The target is type III secretion specific chlamydia chaperone 3 from Parachlamydiales, or possibly one domain of it. Its binding site is largely helical, with nonpolar side chains interspersed with charged ones. The binder is a 65-residue miniprotein with two helices joined by a loop.

Target sequence: MDRMEEFQIPKDVIKKLKNVDLIRQEMSEGKNLKDIIGYTDETMEKFYGAAYRLFQAKEYEKASDAFLFLTTLDPQVHNYWLGLGMSEQLKKEYEGALVAYGMAVMTEMSNPVPHYHSASCYLAVGDDENAKASLLLAIEYAGEQEHFFKIKQQAESALTQLSK

Starting binder sequence: MKLTKKEEKILTKRFKRFIKYLFKNWFEEDGDLSKSEIKEFEKEFNELAEILGIYPGEIFDKLIK

Computed backbone of the complex, before any changes:
């Protein structure tokens, strides 16, 4: 019962969600669908855990479905967009992956990770100019931050190979 | 950005697939819920999936193909 109560959606909320004009107005005021539904951060973390486990199991189509669900509920969370992009990329759906990585950038403008993955997508489709631009951004935003050191080295290596 | 009805149905289908995964892994294998409780809960989540399919913008058009 407690698990059902956590995920159950009251019928008045369901009715409210069907009023598109009202929901779009509330979203323009800063509310996310998760807020309107009443999902807590703990519930959202359970959804994210499920998406992550699907990705780790290499079930990329289902992982993509899960991350898309998460981005719809809360489009401000960087890792939801990054997970969506990575799932789409591993499905070789590069156009969709690039859109998701672009959204990840918008959630954390200084994070090098989506730029690095975007570069991988551009390389896969033969767009060397955008790949180079993305690698340079990844290097710039990684800066001297220790936890980004490996991704910076990978970006520098890829840039060197592209410049040959 | 307003999706076509076809695009809304594709999003709904994708959301229902994730919901099916959640039910399998959280509720059916746990054994805490009766069959009727699971069916009612699944109905509510499927209704949510249908509703969520009408709220994506231009960005989701690229992701539902």
């Amino acid at each position: 019962m407690d698990r059902m109560e956590e995920f159950q959606i009251p019928k008045d909320v369901i009715k409210k969600l069907k009023n598109v004009d009202l929901i779009r107005q509330e979203m323009s005021e800063g509310k996310n669908l998760k807020d309107i539904i009443g999902y807590t951060d703990e519930t959202m973390e359970k959804f994210y855990g499920a998406a992550y486990r699907l990705f780790q199991a290499k079930e990329y189509e289902k992982a993509s479905d899960a991350f898309l669900f998460l981005t719809t509920l809360d489009p401000q969370v960087h890792n939801y967009w990054l997970g969506l992009g990575m799932s789409e990329q591993l499905k070789k759906e590069y156009e969709g992956a690039l859109v998701a990585y672009g959204m990840a950038v918008m959630t954390e403008m200084s994070n090098p990770v989506p730029h690095y993955h975007s570069a991988s997508c551009y390389l896969a489709v033969g767009d060397d100019e955008n790949a180079k631009a993305s690698l340079l951004l990844a290097i710039e935003y990684a800066g001297e931050q220790e936890h980004f050191f490996k991704i910076k080295q990978q970006a520098e290596s890829a840039l060197t190979q592209l410049s040959k | 950005m307003k999706l076509t009805k076809k695009e809304e149905k594709i999003l709904t289908k994708r959301f229902k697939r994730f919901i099916k995964y959640l039910f399998k892994n959280w509720f059916e294998e746990d054994g805490d819920l009766s069959k009727s409780e699971i069916k009612e809960f699944e109905k509510e989540f499927n209704e949510l999936a249908e509703i969520l399919g009408i709220y994506p913008g231009e960005i989701f058009d690229k992701l539902i193909k």

All structures and binding effects here are predicted by computation, and none is measured in a laboratory. Each variant makes replacements in the working design, the best binder so far, and is compared with it.

Q: Does F18L/Y21D favour binding or disfavour it?

A: It disfavours predicted binding, and the starting binder remains the working design. In the binder's first helix, Phe18 lies against the target's Phe47, Ala50, Leu54, Asp65, Ala66 and Phe69, while Tyr21 covers Ala50 and Leu54. The variant cannot be placed reliably on the target, so its contacts are unknown. A smaller leucine and a charged aspartate probably suit this mostly nonpolar patch less well than the rings do.

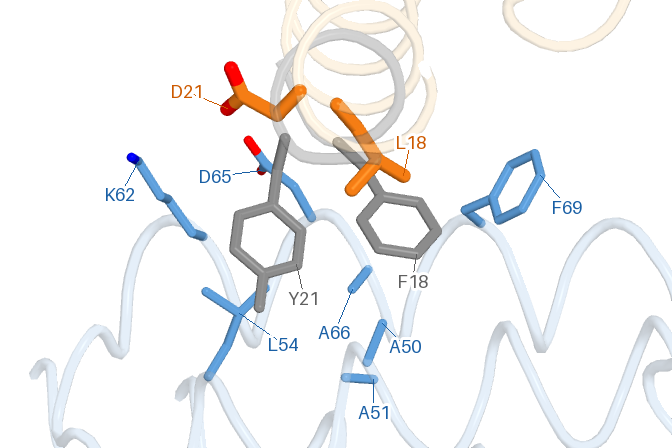
F18L/Y21D near the target's Ala50, Leu54, Asp65 and Phe69, with old side chains gray, new ones orange and target residues blue. Each close-up shows one of several predicted models, with close polar atoms joined by dashes; the text goes by what most predictions agree on, which may be fewer bonds.

Q: Could you tell me whether R14E/L52F tends to improve or spoil binding?

A: It is predicted to spoil it badly, and is set aside. Arg14, in the binder's first helix, forms salt bridges with the target's Asp65 and Glu88 and a hydrogen bond with Ser64. Leu52, in the second helix, nestles against the target's Phe69, Thr72 and Leu73. No dependable bound structure emerges for the variant. Glutamate may be repelled by the acidic residues, and phenylalanine may crowd the space that leucine fills.

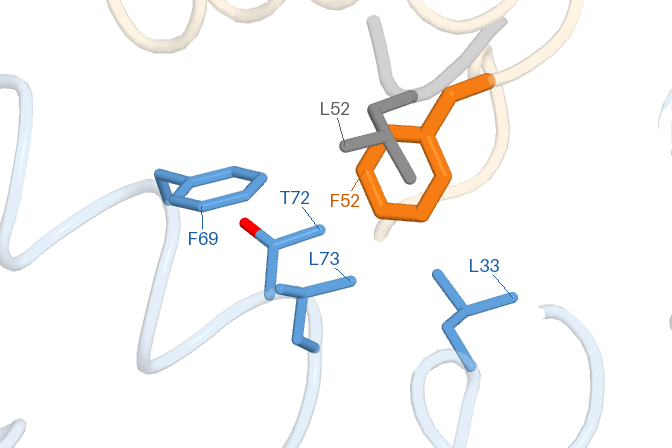
L52F beside the target's Leu33, Phe69, Thr72 and Leu73.

Q: Does the P56V variant bind more tightly than the working design?

A: Yes, it is predicted to bind more tightly, and becomes the working design. Pro56, in the binder's second helix, has no consistent contact, whereas valine meets the target's Thr72. Further along, the binder's Glu58 reaches the target's Arg24, and its Leu63 reaches Trp81 and Met103, although its Leu11 leaves Leu68. Proline lacks the backbone NH used in helical hydrogen bonding, so replacing it may let this stretch settle better against the target.

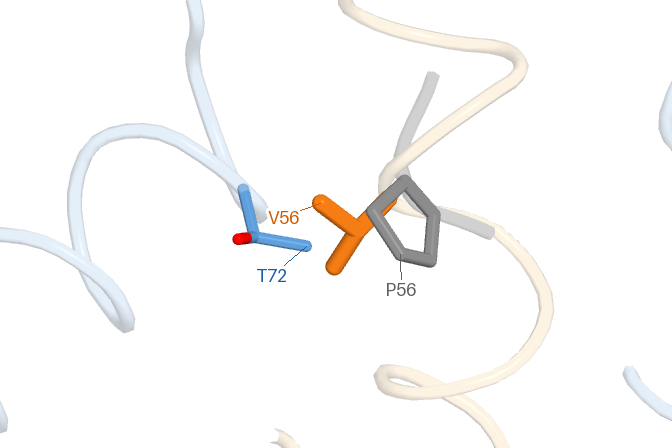
P56V next to the target's Thr72.

Q: Is binding lower or higher after E37Q?

A: Neither; predicted binding is essentially the same, and the replacement is not kept. Glu37, in the binder's second helix, only grazes the target's Met1, as does glutamine. With so little contact, removing the charge seems to matter little.

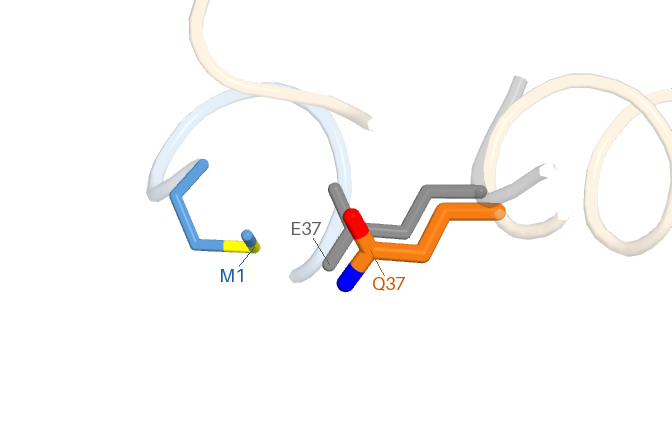
E37Q near the target's Met1.

Q: Does F41T/E47Y work for or against binding?

A: Against it, by prediction, so the working design stands. Both positions are in the binder's second helix. Thr41 retains phenylalanine's contacts with the target's Met4 and Gln8 and adds a hydrogen bond to Gln8. Tyr47 rests on the target's Ile14 and Lys18, but gives up glutamate's salt bridge with Lys18. The new contacts may not repay the lost charge pair or the reduced nonpolar bulk at position 41.

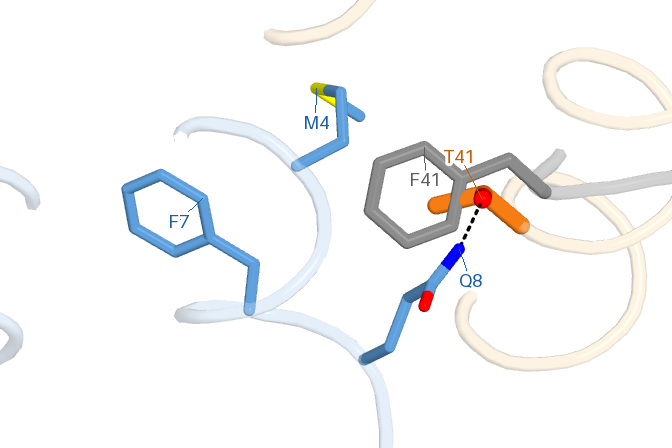
F41T beside the target's Met4, Phe7 and Gln8.

Q: Would you say F18L/F45L tends to improve or spoil binding?

A: It is expected to spoil it severely, and is dropped. The binder's Phe18 occupies the patch around the target's Ala50, Leu54 and Phe69, and its Phe45, in the second helix, meets the target's Phe7. With leucine at both positions, the binding arrangement is too uncertain to read. Both poorly faring F18L variants point to a need for the large ring, but neither tests that replacement alone.

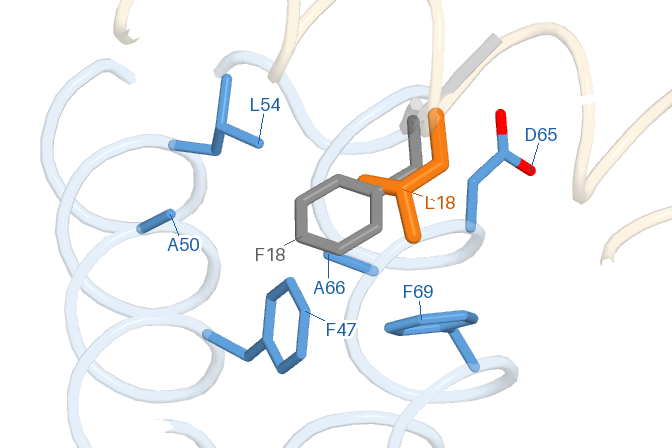
F18L among the target's Phe47, Ala50, Leu54, Asp65, Ala66 and Phe69.

Q: Does the L33Y/E44Q variant hold the target more tightly than the working design?

A: Yes, its computed binding is tighter, and both replacements are carried forward. In the binder's loop, Tyr33 keeps leucine's contact with the target's Met4 and adds hydrogen bonds to Asp2 and the Met4 backbone. In the second helix, Glu44 only brushes the target, while Gln44 lies against the target's Gln8 and Ile9 and hydrogen-bonds to the Ile9 backbone. Tyrosine's hydroxyl and glutamine's amide can both donate hydrogen bonds, which plausibly helps secure the target's N-terminal stretch.

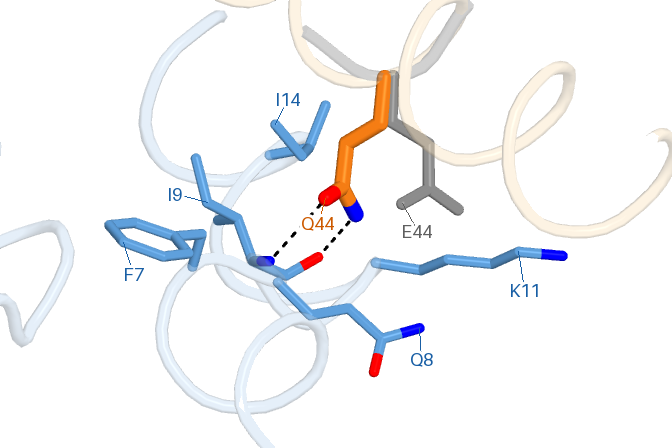
E44Q alongside the target's Gln8, Ile9, Lys11 and Ile14.

Q: Is binding lower or higher after I51V/L52E?

A: Lower, as modelled, and neither replacement stays. In the binder's second helix, Ile51 touches the target's Leu17 and Lys18, but the shorter valine reaches only Leu17. Glu52 still meets the target's Phe69 and Thr72, yet loses leucine's contact with Leu73. Some new packing appears elsewhere, including the binder's Ile19 and Leu48 against the target's Phe69. It probably cannot offset shortening one side chain and putting a charge in nonpolar surroundings.

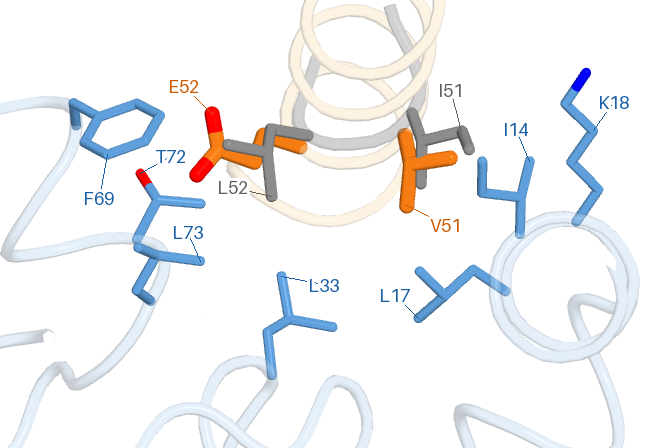
I51V/L52E near the target's Leu17, Lys18, Phe69, Thr72 and Leu73.

Q: Does E58D/L63M favour binding or disfavour it?

A: It favours predicted binding, and this variant becomes the working design. Toward the end of the binder's second helix, Asp58 preserves glutamate's salt bridge with the target's Arg24 and also touches Met27. Met63 keeps leucine's contacts with the target's Pro75 and Met103 but loses Trp81. A shorter acid and a more flexible nonpolar chain may fit more comfortably, though the contacts do not clearly explain the gain.

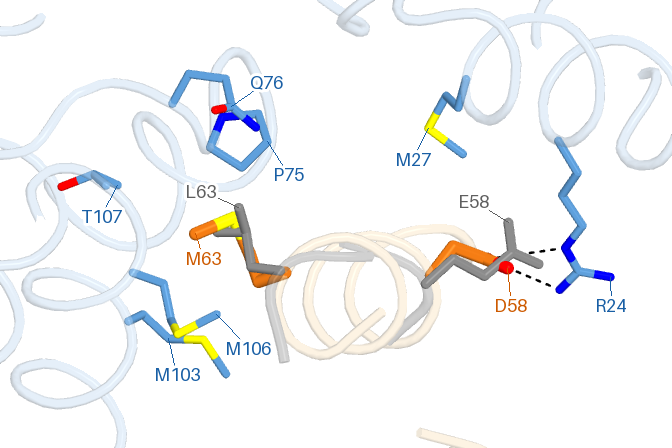
E58D/L63M near the target's Arg24, Met27, Pro75 and Met103.

Q: Could you tell me whether F41L/I59V tends to improve or spoil binding?

A: It is predicted to improve it, and both replacements join the working design. In the binder's second helix, Leu41 meets the target's Met4, Phe7 and Gln8, just as phenylalanine does. Val59 keeps isoleucine's contacts with the target's Thr72 and Pro75 but not Trp81. The binder's Phe45 also gains contact with the target's Phe47, so the trimmed side chains may allow a closer fit. Leucine remains nonpolar, unlike the earlier threonine at position 41, but neither is tested alone.

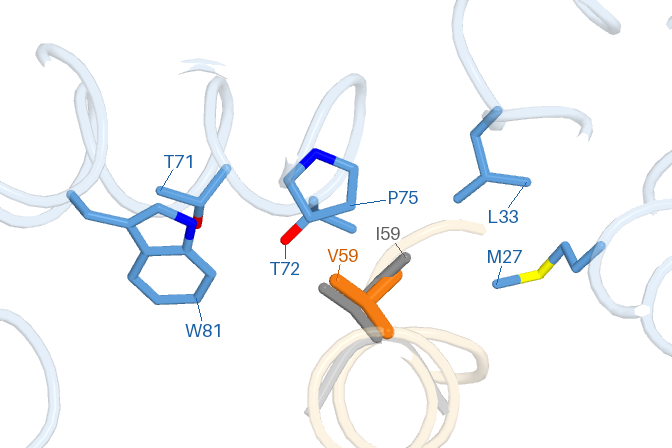
I59V near the target's Thr72, Pro75 and Trp81.

Q: Does the L48Q/Y55M variant bind more tightly than the working design?

A: No, predicted binding is essentially unchanged, and the pair is not adopted. In the binder's second helix, Gln48 retains leucine's contact with the target's Ile9 and adds a hydrogen bond to Tyr39. Met55 still meets the target's Ile23 and Leu33, but loses tyrosine's contact with Val20 and its hydrogen bond to the Leu17 backbone. The salt bridge from the binder's Glu47 to the target's Lys18 also disappears. Gains and losses may roughly cancel.

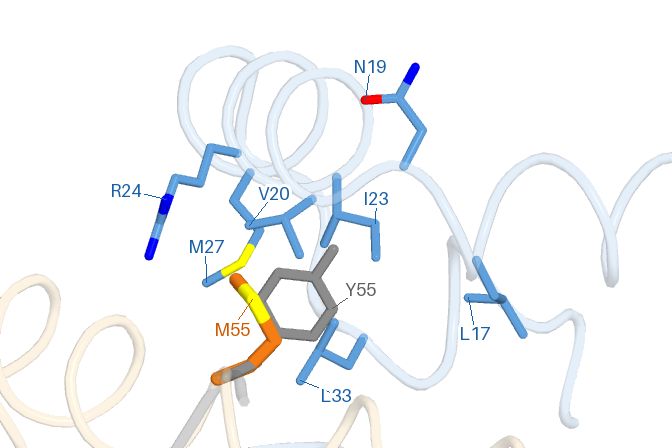
Y55M near the target's Leu17, Val20, Ile23 and Leu33.

Q: Is binding lower or higher after F15L?

A: Lower, in the prediction, so phenylalanine stays. At this position in the binder's first helix, both side chains touch the target's Leu68 and Phe69, so a change of partners does not explain the decline. The broader aromatic ring probably covers them more fully. As a lone replacement, this gives direct support for Phe15.

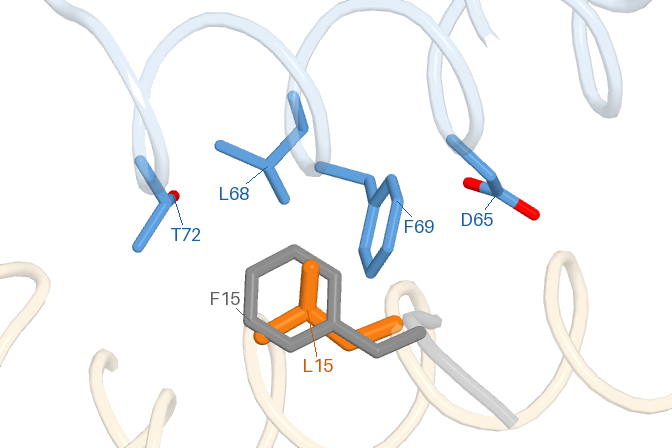
F15L beside the target's Asp65, Leu68, Phe69 and Thr72.

Q: Does F15L/K62I work for or against binding?

A: It works against computed binding, and is left behind. The binder's Leu15 again meets the target's Leu68 and Phe69. Near the binder's C-terminus, Ile62 trades lysine's hydrogen bonds to the target's Asn32 and Lys31 backbone for contact with Met27. Since F15L is unfavourable alone, K62I need not be harmful, but it does not rescue the variant.

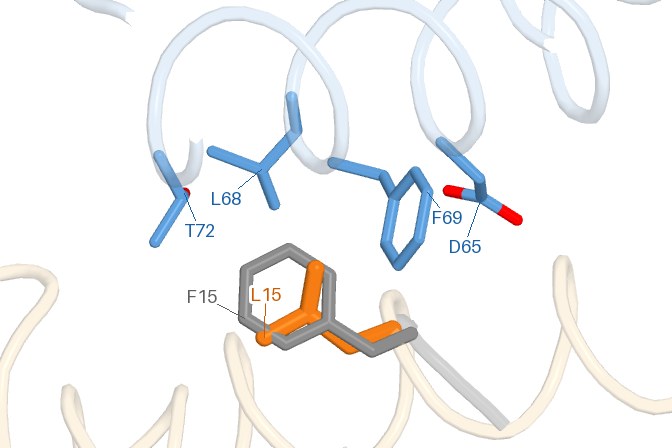
F15L near the target's Leu68 and Phe69.

Q: Would you say E37Q tends to improve or spoil binding in the present working design?

A: It seems to do neither in the prediction, and glutamate stays. The binder's Glu37 now rests against the target's Met4, and glutamine does the same. The side chains are similar in shape, and this contact apparently has no need of a charge.

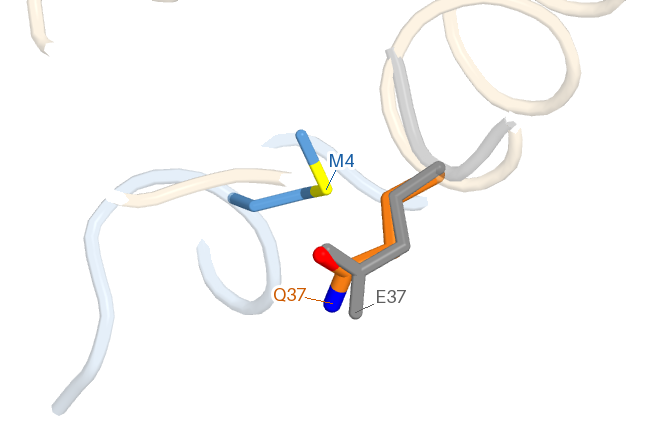
E37Q next to the target's Met4.

Q: Does the W26F/Y55L variant hold the target more tightly than the working design?

A: No, modelled binding is about the same, so the working design stands. In the binder's first helix, Phe26 keeps tryptophan's contacts with the target's Phe7 and Lys46 and the backbone hydrogen bond to Arg3, but loses Phe47. Leu55 retains the target's Ile23 and Leu33 while giving up Val20 and the hydrogen bond to Leu17. A new salt bridge from the binder's Asp32 to the target's Arg3 may compensate. As with methionine, tyrosine's hydroxyl at position 55 appears dispensable.

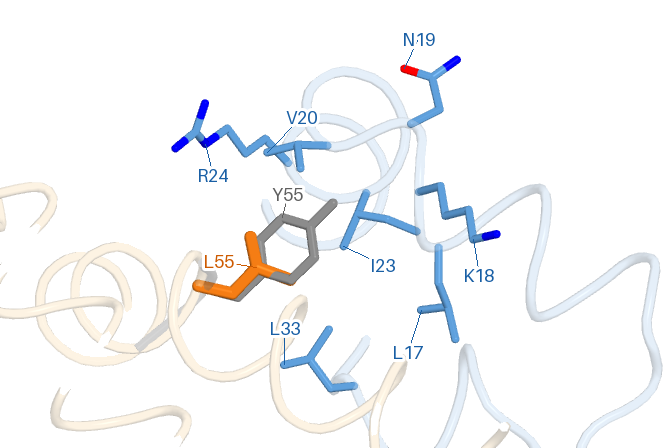
Y55L near the target's Leu17, Val20, Ile23 and Leu33.

Q: Is binding lower or higher after F15H/W26M?

A: Much lower, by prediction, and the variant is discarded. The binder's His15 still touches the target's Leu68 and Phe69 and adds a hydrogen bond to Thr72. Its Met26 stays with the target's Arg3 and Phe7 but loses tryptophan's contacts with Lys46 and Phe47. The binder's Phe45 also parts from the target's Phe47. A polar ring at position 15 and the loss of a ring at 26 may both weaken nonpolar packing, though their shares cannot be separated.

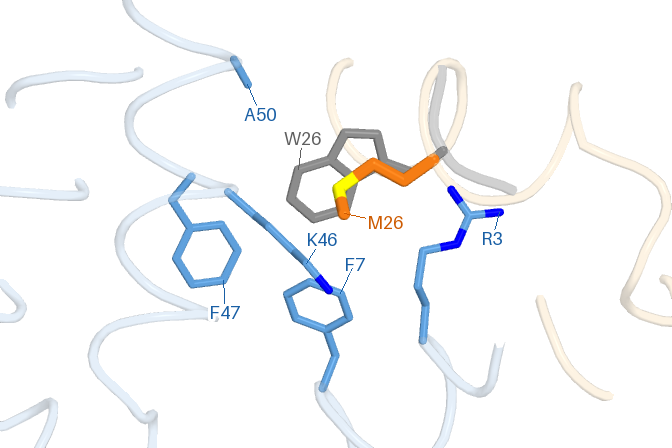
W26M near the target's Arg3, Phe7, Lys46 and Phe47.

The best design overall carries L33Y/F41L/E44Q/P56V/E58D/I59V/L63M. Its predicted binding is far better than that of the starting binder, and its interface is modelled with confidence.

Final binder sequence: MKLTKKEEKILTKRFKRFIKYLFKNWFEEDGDYSKSEIKELEKQFNELAEILGIYVGDVFDKMIK

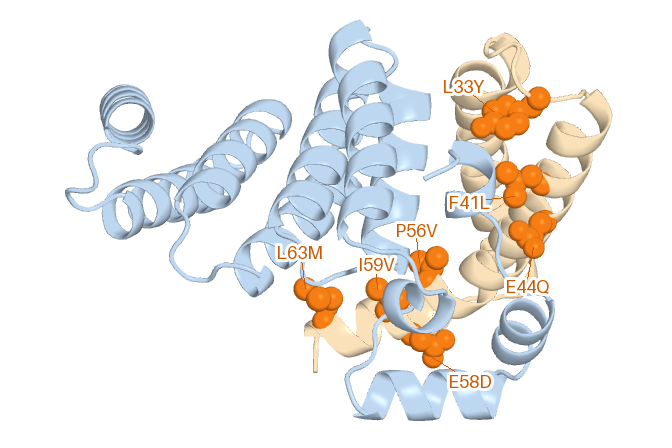
The whole final complex, with the target pale blue, the binder pale orange and side chains that differ from the start as orange spheres.

For this target, the predictions favour a nonpolar core edged with matched charges and hydrogen bonds. On the binder's first helix, they favour phenylalanine at 15 and 18, against the target's surface around Phe69, and an aromatic residue at 26, near Phe7. The binder's Arg14 and Arg17 complement the target's acidic Glu61, Asp65 and Glu88.

In the binder's loop and second helix, they favour hydrogen-bond donors at 33 and 44, moderately sized nonpolar side chains at 41, 51, 52, 59 and 63, and valine over proline at 56. Acids at 47 and 58 pair with the target's Lys18 and Arg24. Position 37 accepts glutamate or glutamine, and 55 appears to accept several large, mostly nonpolar residues.

The predictions discourage shrinking the rings at binder positions 15 and 18, reversing the charge at 14, putting an acid at 21 or 52, and enlarging 52. Apart from the preferences at 15, 37 and 56, these lessons rest on paired replacements or modelled contacts, so the role of each individual residue is less certain.